Interviewer: The surface to cover is a largely greasy, helical face of a TetR-family transcriptional regulator from Modestobacter sp. DSM 44400, edged with charged residues. The binder is a 71-residue minibinder.
The target sequence is: MSVETVYAQGSEAALLMSSVDRALTGDDEDVPLTDRAAFRSALDESSPAAMIESFVGALTLVADRAGGLLIAFEDAAGSDAAIAELWAAAEQRLRVDYRRLVVAVTAAGPLPAGWDVETATDAMWATFPPRLAHTLVRSLAWPRERTVAWVSTTVTALLLPTDDRKHE
The starting binder is: SDDDDDEDDELAKELDRLARKGKKILKRYKKKGKLSKKDAKALAKSMIIIFSFLYHFLFGGKGDDFFDDDD

Here is the predicted structure of the unmutated complex.
């Protein structure tokens, strides 16, 4: 089943909504609709650097289109405990995606010496949250291409150092 | 003009729809000083849908393919 078929039919969207409802009520764990092989273009990249560039491209798109919402939501969370709880849940969901990128990168090569997946995920989350991508695109008015290039280079340097002495 | 550009367009359309819905909810919140339970759930749905599109977009088949390799 293709990604377009999933979205066009609405049944997968209903499953996503049920997962959100369960997470908000605490009834069940989240159940993502992630098992389809039909959408593979970003994950067909042959190198960790290319995987990172694809992820950063998607993150930059999210920041370009929904970044104002994310910023307003985060700001509102500072003054309302109910919004803060919902914001924390959304943040944890996005952090899952960061972690999965790190896992995919480690399948292709080692992380910096002394880092494990959790440390690398923390570093990436702390360094490149959605707010940074929004700052570059919206506040600094960087073209999307420049934003993707700069962030991808920086994340690649963060996750894929070339210090051979440390990797022995 | 390639498949990656087409998939980005679908994600962008969903993001725009969800972002507009979320802005209306936040406007109500700012006017009333309180977030209704219905609006809070709608905000959370918008955020989770956006992040689920990102997850599905990036990792849509890798989990299943990973097990299918019999490693």
């Amino acid at each position: 089943m293709s990604v377009e078929t999933v979205y066009a039919q609405g049944s997968e969207a209903a499953l996503l909504m049920s997962s959100v409802d369960r997470a908000l009520t605490g009834d069940d764990e989240d159940v993502p609709l992630t098992d389809r092989a039909a959408f593979r273009s970003a994950l067909d990249e042959s190198s960790p650097a290319a995987m990172i560039e694809s992820f950063v491209g998607a993150l930059t798109l999210v920041a370009d289109r929904a970044g104002g919402l994310l910023i307003a939501f985060e700001d509102a969370a500072g003054s309302d405990a109910a919004i803060a709880e919902l914001w924390a849940a959304a943040e944890q969901r996005l952090r899952v995606d960061y972690r999965r990128l790190v896992v995919a990168v480690t399948a292709a090569g080692p992380l910096p010496a002394g880092w494990d997946v959790e440390t690398a995920t923390d570093a990436m989350w702390a360094t490149f949250p959605p707010r940074l991508a929004h700052t570059l695109v919206r506040s600094l008015a960087w073209p999307r291409e420049r934003t993707v290039a700069w962030v991808s280079t920086t994340v690649t340097a963060l996750l894929l150092p070339t210090d051979d002495r440390k990797h022995e | 003009s390639d498949d990656d550009d087409d998939e980005d367009d679908e994600l962008a359309k969903e993001l725009d729809r969800l972002a507009r819905k979320g802005k209306k909810i936040l406007k109500r919140y700012k006017k009333k000083g309180k977030l209704s339970k219905k609006d809070a759930k709608a905000l959370a749905k918008s955020m989770i849908i956006i992040f689920s599109f990102l997850y599905h977009f990036l990792f849509g088949g890798k989990g299943d393919d990973f097990f299918d390799d019999d490693d």
How do the two meet?

Designer: Two binder helices lie on the target. The middle of the site is apolar: target L59, L61, V62, A66, L69, L70, F73, A90 and L94. Around it sit target R65, R93, D97 and R100, with D80 near one end. In the starting design, L15, M47 and F51 cover apolar ground, while D16 forms a salt bridge with target R65. Everything here, poses and binding effects alike, is predicted from computed models, and nothing has been measured.

Interviewer: Take L35N, L54V and F59K together. What do they replace?

Designer: L35 touches target I83, L54 touches A58, and F59 lies against L43, R100 and L101. The variant is expected to bind about as strongly as the starting design, which stays the running best. N35 loses its contact, while V54 reaches target F55, A58, L59 and V62. K59 sits near R100, and that repulsion may offset what V54 gains.

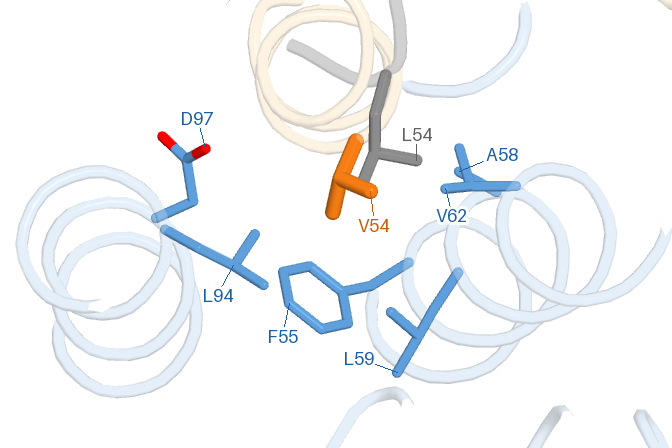
L54V, with the old side chain in gray, the new one in orange and target residues including F55, A58, L59 and V62 in blue. Here and below, any dashes link polar atoms that lie close in one sampled model; the text goes by what most predictions agree on, which may be fewer bonds.

Interviewer: Now K34N, F57Y and F59P, again on the starting design.

Designer: K34 has no lasting contact. F57 packs against target F39 and A58, and F59 against L43, R100 and L101. This variant is expected to be a weaker binder, so it is dropped. The model gives no trustworthy placement, so there are no new contacts to read. Proline tends to disrupt helices, which makes F59P a plausible culprit, though the mutations are not separated.

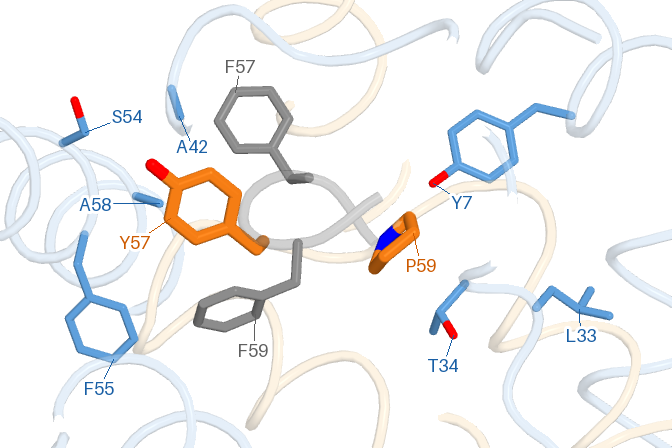
F57Y and F59P laid onto the earlier design's pose, near target F55, A58, L33 and T34.

Interviewer: What about E7S, S52A, D64S and D65E?

Designer: E7 rests on target F39 and S52 only grazes R93; the two loop aspartates touch nothing steadily. The prediction is a weaker binder than the running best, which is unchanged. With no reliable pose, the contacts cannot say why. Serine is shorter than glutamate and may lose F39, but that is only a guess.

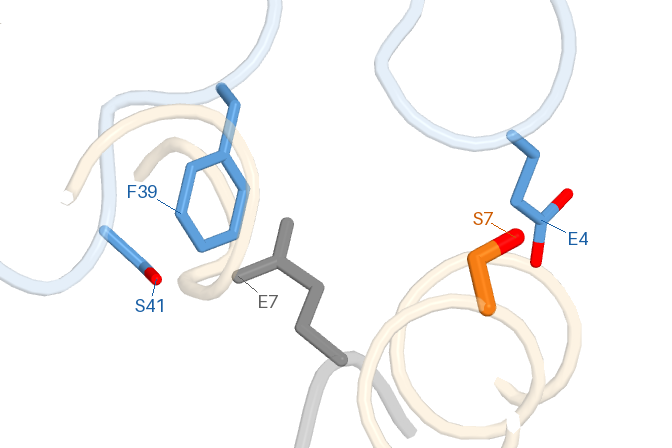
E7S laid onto the earlier design's pose, with target E4, F39 and S41.

Interviewer: And D4H, I48Y and F53W?

Designer: I48 lightly touches target V20, A90 and R93, while D4 and F53 have no steady contact. Predicted binding is roughly level with the running best, and the mutations are not kept. Y48 now meets target M17 and R93, and W53 meets V62. The binder also shifts, with L26 giving up L69 as K23 picks it up. The contacts don't show why the added aromatics bring no net gain.

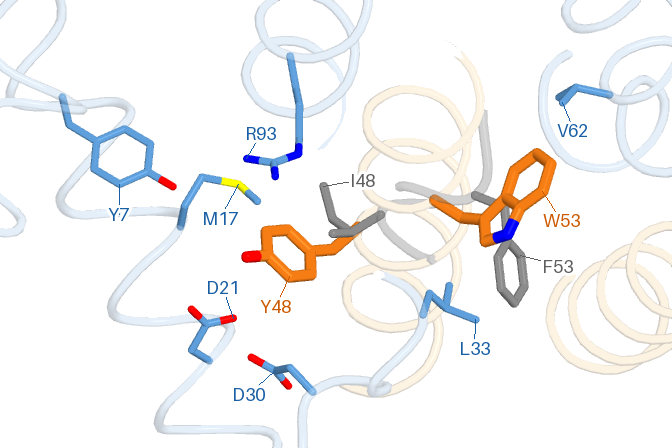
I48Y and F53W, with target residues including M17, V62 and R93.

Interviewer: Suppose L15A, F57P and D64S go in.

Designer: L15 covers target L61, V62 and R65, F57 covers F39 and A58, and D64 is free. Expect a weaker binder than the running best, which remains in place. The pose is too uncertain to list replacements. Alanine has much less apolar surface than leucine, and that loss probably hurts, but F57P could be just as damaging.

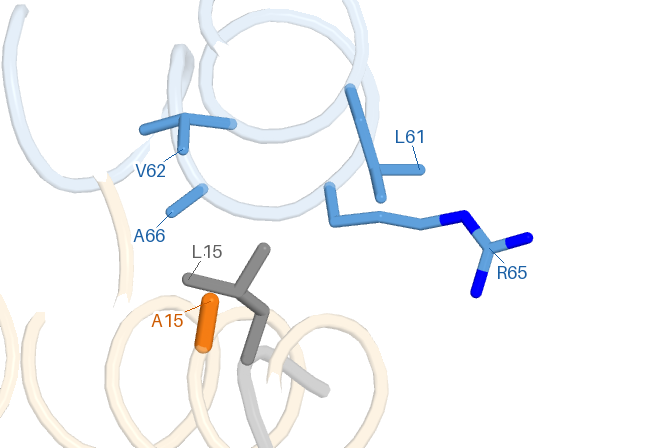
L15A laid onto the earlier design's pose, with target L61, V62, R65 and A66.

Interviewer: How do G22V, F57Y and F59L fare?

Designer: G22 just grazes target L69; F57 and F59 make the contacts already described. The modelled result is again a weaker binder, and nothing carries forward. No dependable pose emerges. F57Y adds a polar hydroxyl beside apolar F39 and A58, which may be unwelcome, but neither variant containing it tests it alone.

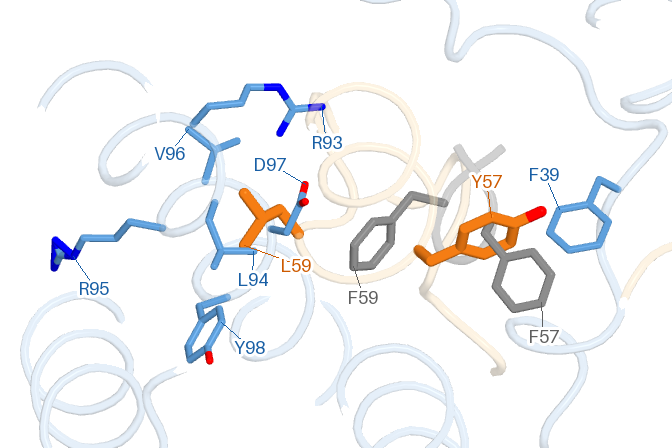
F59L and F57Y laid onto the earlier design's pose, with target F39, L94, D97 and neighbors.

Interviewer: Then D16I, I49F and L58N.

Designer: D16 holds the salt bridge to target R65, L58 packs on F55, and I49 makes no steady contact. This variant, too, is expected to be a weaker binder than the running best, so the mutations are discarded. The new contacts can't be read with confidence. Isoleucine cannot pair with R65's charge, a likely part of the cost, though L58N may contribute.

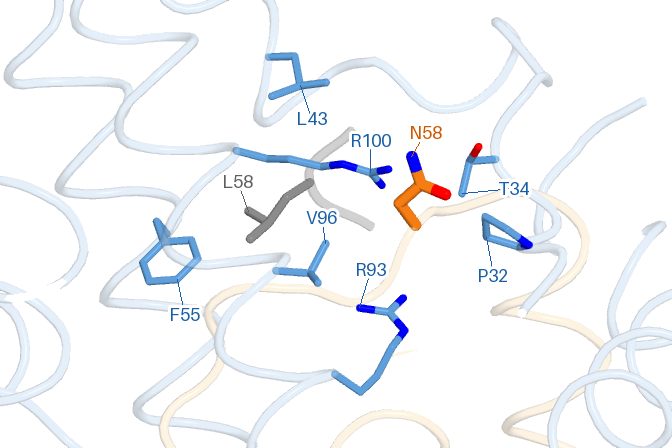
L58N laid onto the earlier design's pose, with target F55, L43, R93 and R100 among those drawn.

Interviewer: What do K45S, H56I and D65G do?

Designer: Only H56 has a steady contact, with target R36. The variant is predicted to match the running best, which stays as it is. I56 loses R36, and the other two positions remain free of the target. After a small shift, I50 gains A66 while F51 loses R93. Position 56 probably sits too far toward the edge to matter much.

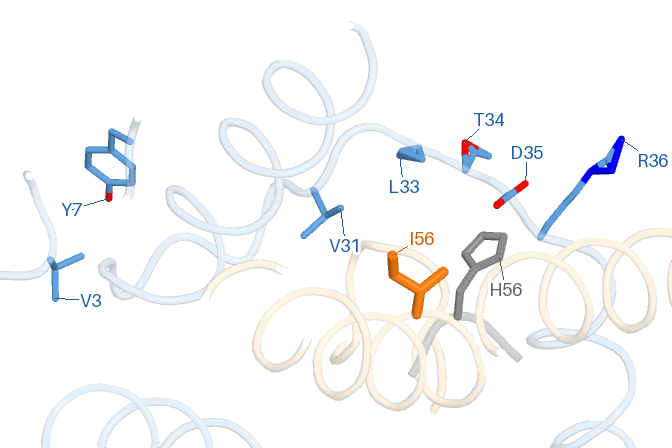
H56I, with target V31, L33, D35, R36 and neighbors.

Interviewer: Consider K23Y, K34N and I50K.

Designer: I50 packs on target V62, and neither lysine has a steady contact. Binding is expected to be weaker than for the running best, so all three go. No firm pose is available. I50K would put a positive charge against an apolar patch, the likeliest problem, though not an isolated one.

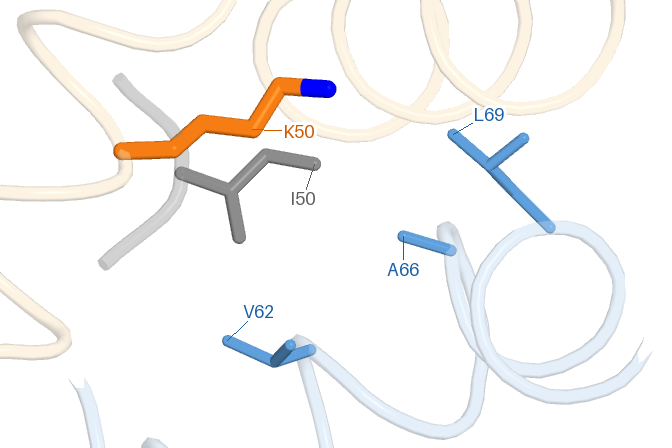
I50K laid onto the earlier design's pose, with target V62, A66 and L69.

Interviewer: K23L, Y29W and Y55H, still on the starting design?

Designer: K23 is idle. Y29 packs on target A76 and hydrogen-bonds to S79, and Y55 packs on R93, D97 and R100, with a hydrogen bond to R100. This variant is expected to be a much stronger binder and becomes the running best, carrying all three mutations. L23 now covers target L69, W29 reaches A76, I83 and D80, with a hydrogen bond to D80, and H55 hydrogen-bonds to D97 and R100. Swapping a charged lysine for an apolar leucine beside L69 probably helps, but credit belongs to the set.

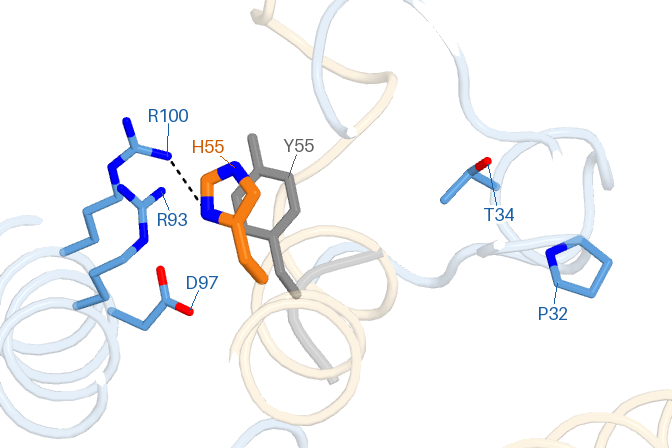
Y55H, with target P32, T34, R93, D97 and R100.

Interviewer: On that design, A12L, L15V, L54D and L58V.

Designer: In the shifted pose, A12 touches target R65, L15 covers L61, V62 and R65, and L54 covers F55, A58 and L59. L58 packs on F55, and its backbone hydrogen-bonds to S41. The prediction is a stronger binder, so these four mutations are kept as well. L12 adds L61 to R65, V15 retains only R65, D54's side chain hydrogen-bonds to the backbone of L59, and V58 makes just light contact. L12's extra apolar surface may outweigh the losses, though no single mutation is isolated.

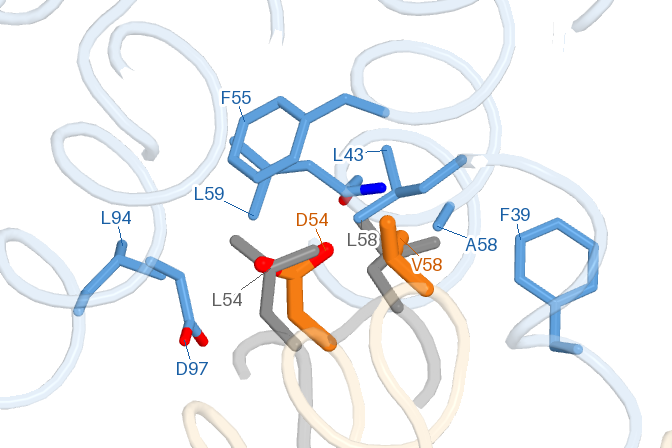
L54D and L58V, with target F55, A58, L59, L94 and neighbors.

Interviewer: Now I48D, F51W and D54F, which revisits position 54.

Designer: I48 packs on target V20, A90 and R93, F51 on L70, W87, A90, L94 and P130, and D54 has its bond to L59. Again the variant is expected to be a stronger binder, and it takes over as the running best. D48 forms a salt bridge with R93, W51 spans L59, V62, L70, R93, L94 and P130, and F54 covers F55, A58, L59, V62 and L94. The broad aromatic contact with apolar residues is a reasonable explanation, shared with the new charge pair.

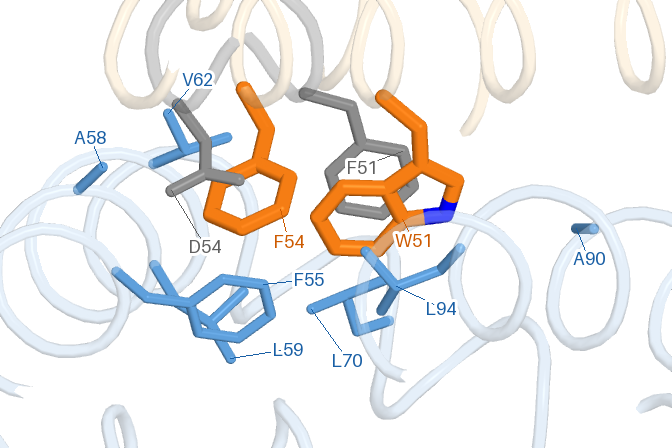
F51W and D54F, with target F55, A58, L59, V62, L70, A90 and L94.

Interviewer: Next to that, D5E, K32R and H56Y?

Designer: None of the three original residues has a steady target contact here. Predicted strength is essentially unchanged, and the running best stands. Y56 now packs on target M1, while F53 loses V20. D5E and K32R preserve charge away from the interface, so little effect is unsurprising.

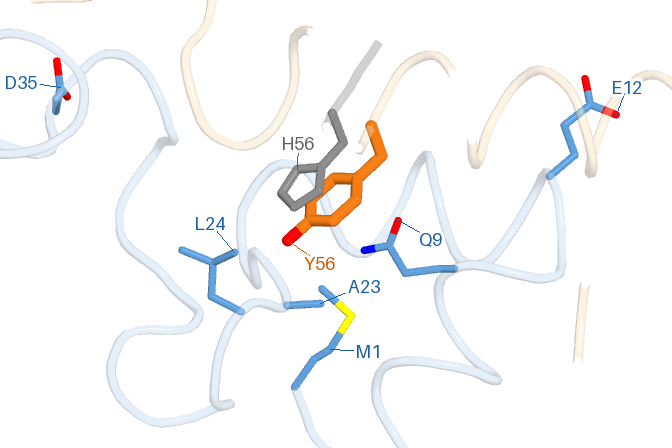
H56Y, with target M1, Q9, E12, A23, L24 and D35.

Interviewer: And D5E, K13E and S46V?

Designer: K13 merely brushes target R65; D5 and S46 touch nothing steadily. This variant is expected to be neither stronger nor weaker to any clear degree, so it isn't adopted. E13 still only brushes R65, and V46 lightly meets L69. Elsewhere E14 gains M17 and V20, but M47 loses L70. K13's contact is perhaps too slight for reversing its charge to count.

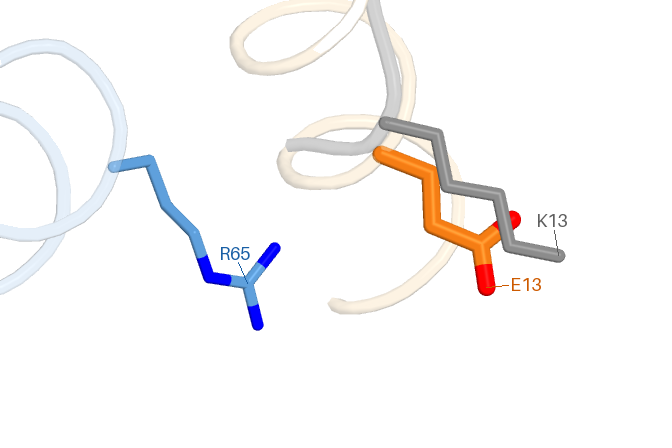
K13E, with target R65.

Interviewer: Try L12A, L18D, W51M and V58L.

Designer: L12 packs on target L61 and R65, with a backbone hydrogen bond to R65. L18 grazes L69, W51 has its wide apolar contact, and V58 meets F55. The variant is expected to be a much weaker binder than the running best, and it is rejected. A12 keeps only R65, D18 touches nothing, and M51 is down to A90, R93 and L94. L58 regains backbone hydrogen bonds to S41 and A42, but D16 loses its salt bridge. Reduced apolar coverage from L12A and W51M likely matters, in proportions the model can't separate.

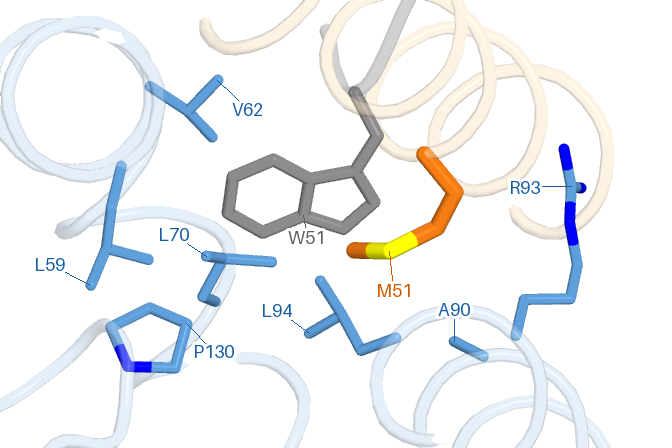
W51M, with target L59, V62, L70, A90, R93, L94 and P130.

Interviewer: What of L12Y, D16W and F54M?

Designer: L12 has the contacts just described, D16 packs on and salt-bridges with target R65, and F54 covers five apolar residues. Expect a weaker binder; the running best holds. Y12 keeps L61 and R65 and adds a hydrogen bond to R144, W16 only skims R65, and M54 loses V62. Losing the opposite charge beside R65 is a plausible cause, as with D16I, but both tests are bundled.

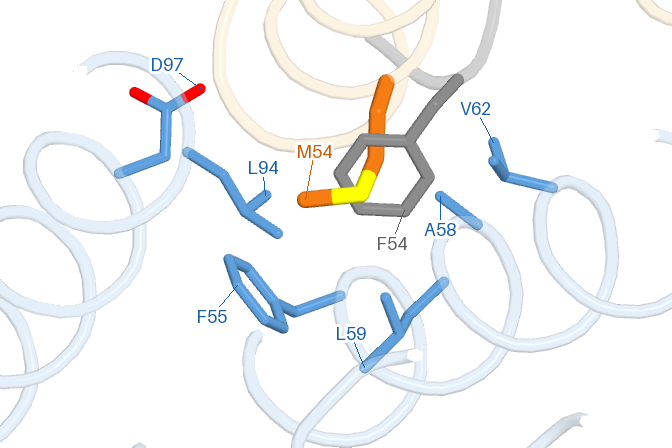
F54M, with target F55, A58, L59, V62, L94 and D97.

Interviewer: And D4E, H56Y and F57L?

Designer: D4 and H56 have no steady contacts, and F57 packs on target V62. Predicted binding comes out about even with the running best, so none of these is carried forward. E4 skims D35, Y56 gains M17, L24 and F39, and L57 makes only light contact with F39, A58 and V62. Y56's new contacts may compensate for the weaker ones at 57.

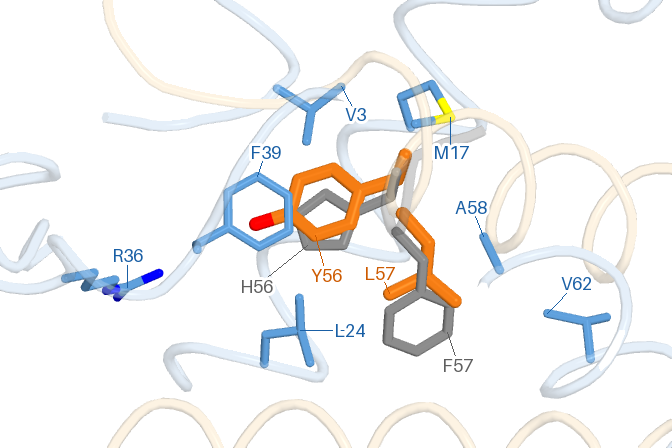
H56Y and F57L, with the old binder laid onto the new pose and target M17, L24, F39, A58 and V62 among those drawn.

Interviewer: So which design finishes on top?

Designer: The one that gained I48D, F51W and D54F, on top of the two earlier accepted sets. It is expected to be a much stronger binder than the starting design, and its modelled interface is confident.
The final binder is: SDDDDDEDDELLKEVDRLARKGLKILKRWKKKGKLSKKDAKALAKSMDIIWSFFHHFVFGGKGDDFFDDDD

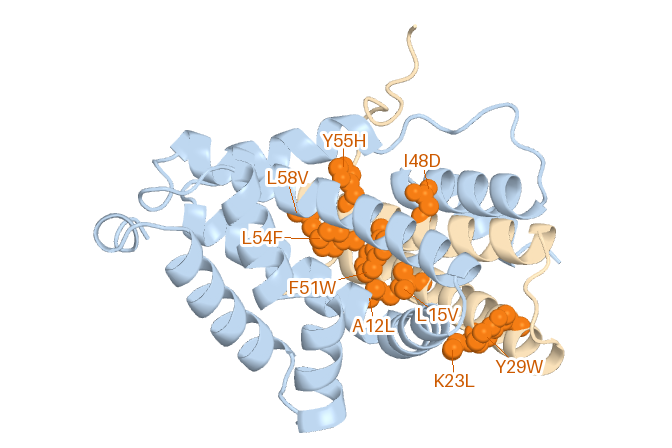
The whole final complex, with the target pale blue, the binder pale orange and side chains that differ from the start as orange spheres.

Interviewer: What does this target want from a binder?

Designer: The predictions favor broad apolar side chains over the greasy center: leucine at 12 and 23, tryptophan at 51 and phenylalanine at 54. Trimming 12 and 51 together coincides with the largest loss, although position 54 also accepted aspartate within one improved set. Keep 50 apolar, since lysine there appears in a weaker variant.

Around the rim, match charge and polarity. Aspartate at 16 faces target R65, and both variants that replace it are weaker. Aspartate at 48 pairs with R93, histidine at 55 hydrogen-bonds to D97, and tryptophan at 29 reaches D80. Avoid proline at 57 and 59 in the second helix, and be wary of tyrosine at 57. Position 56 looks tolerant, so it offers little leverage. Most of these mutations were tested in groups, so each lesson is a lead to test singly, not a settled rule.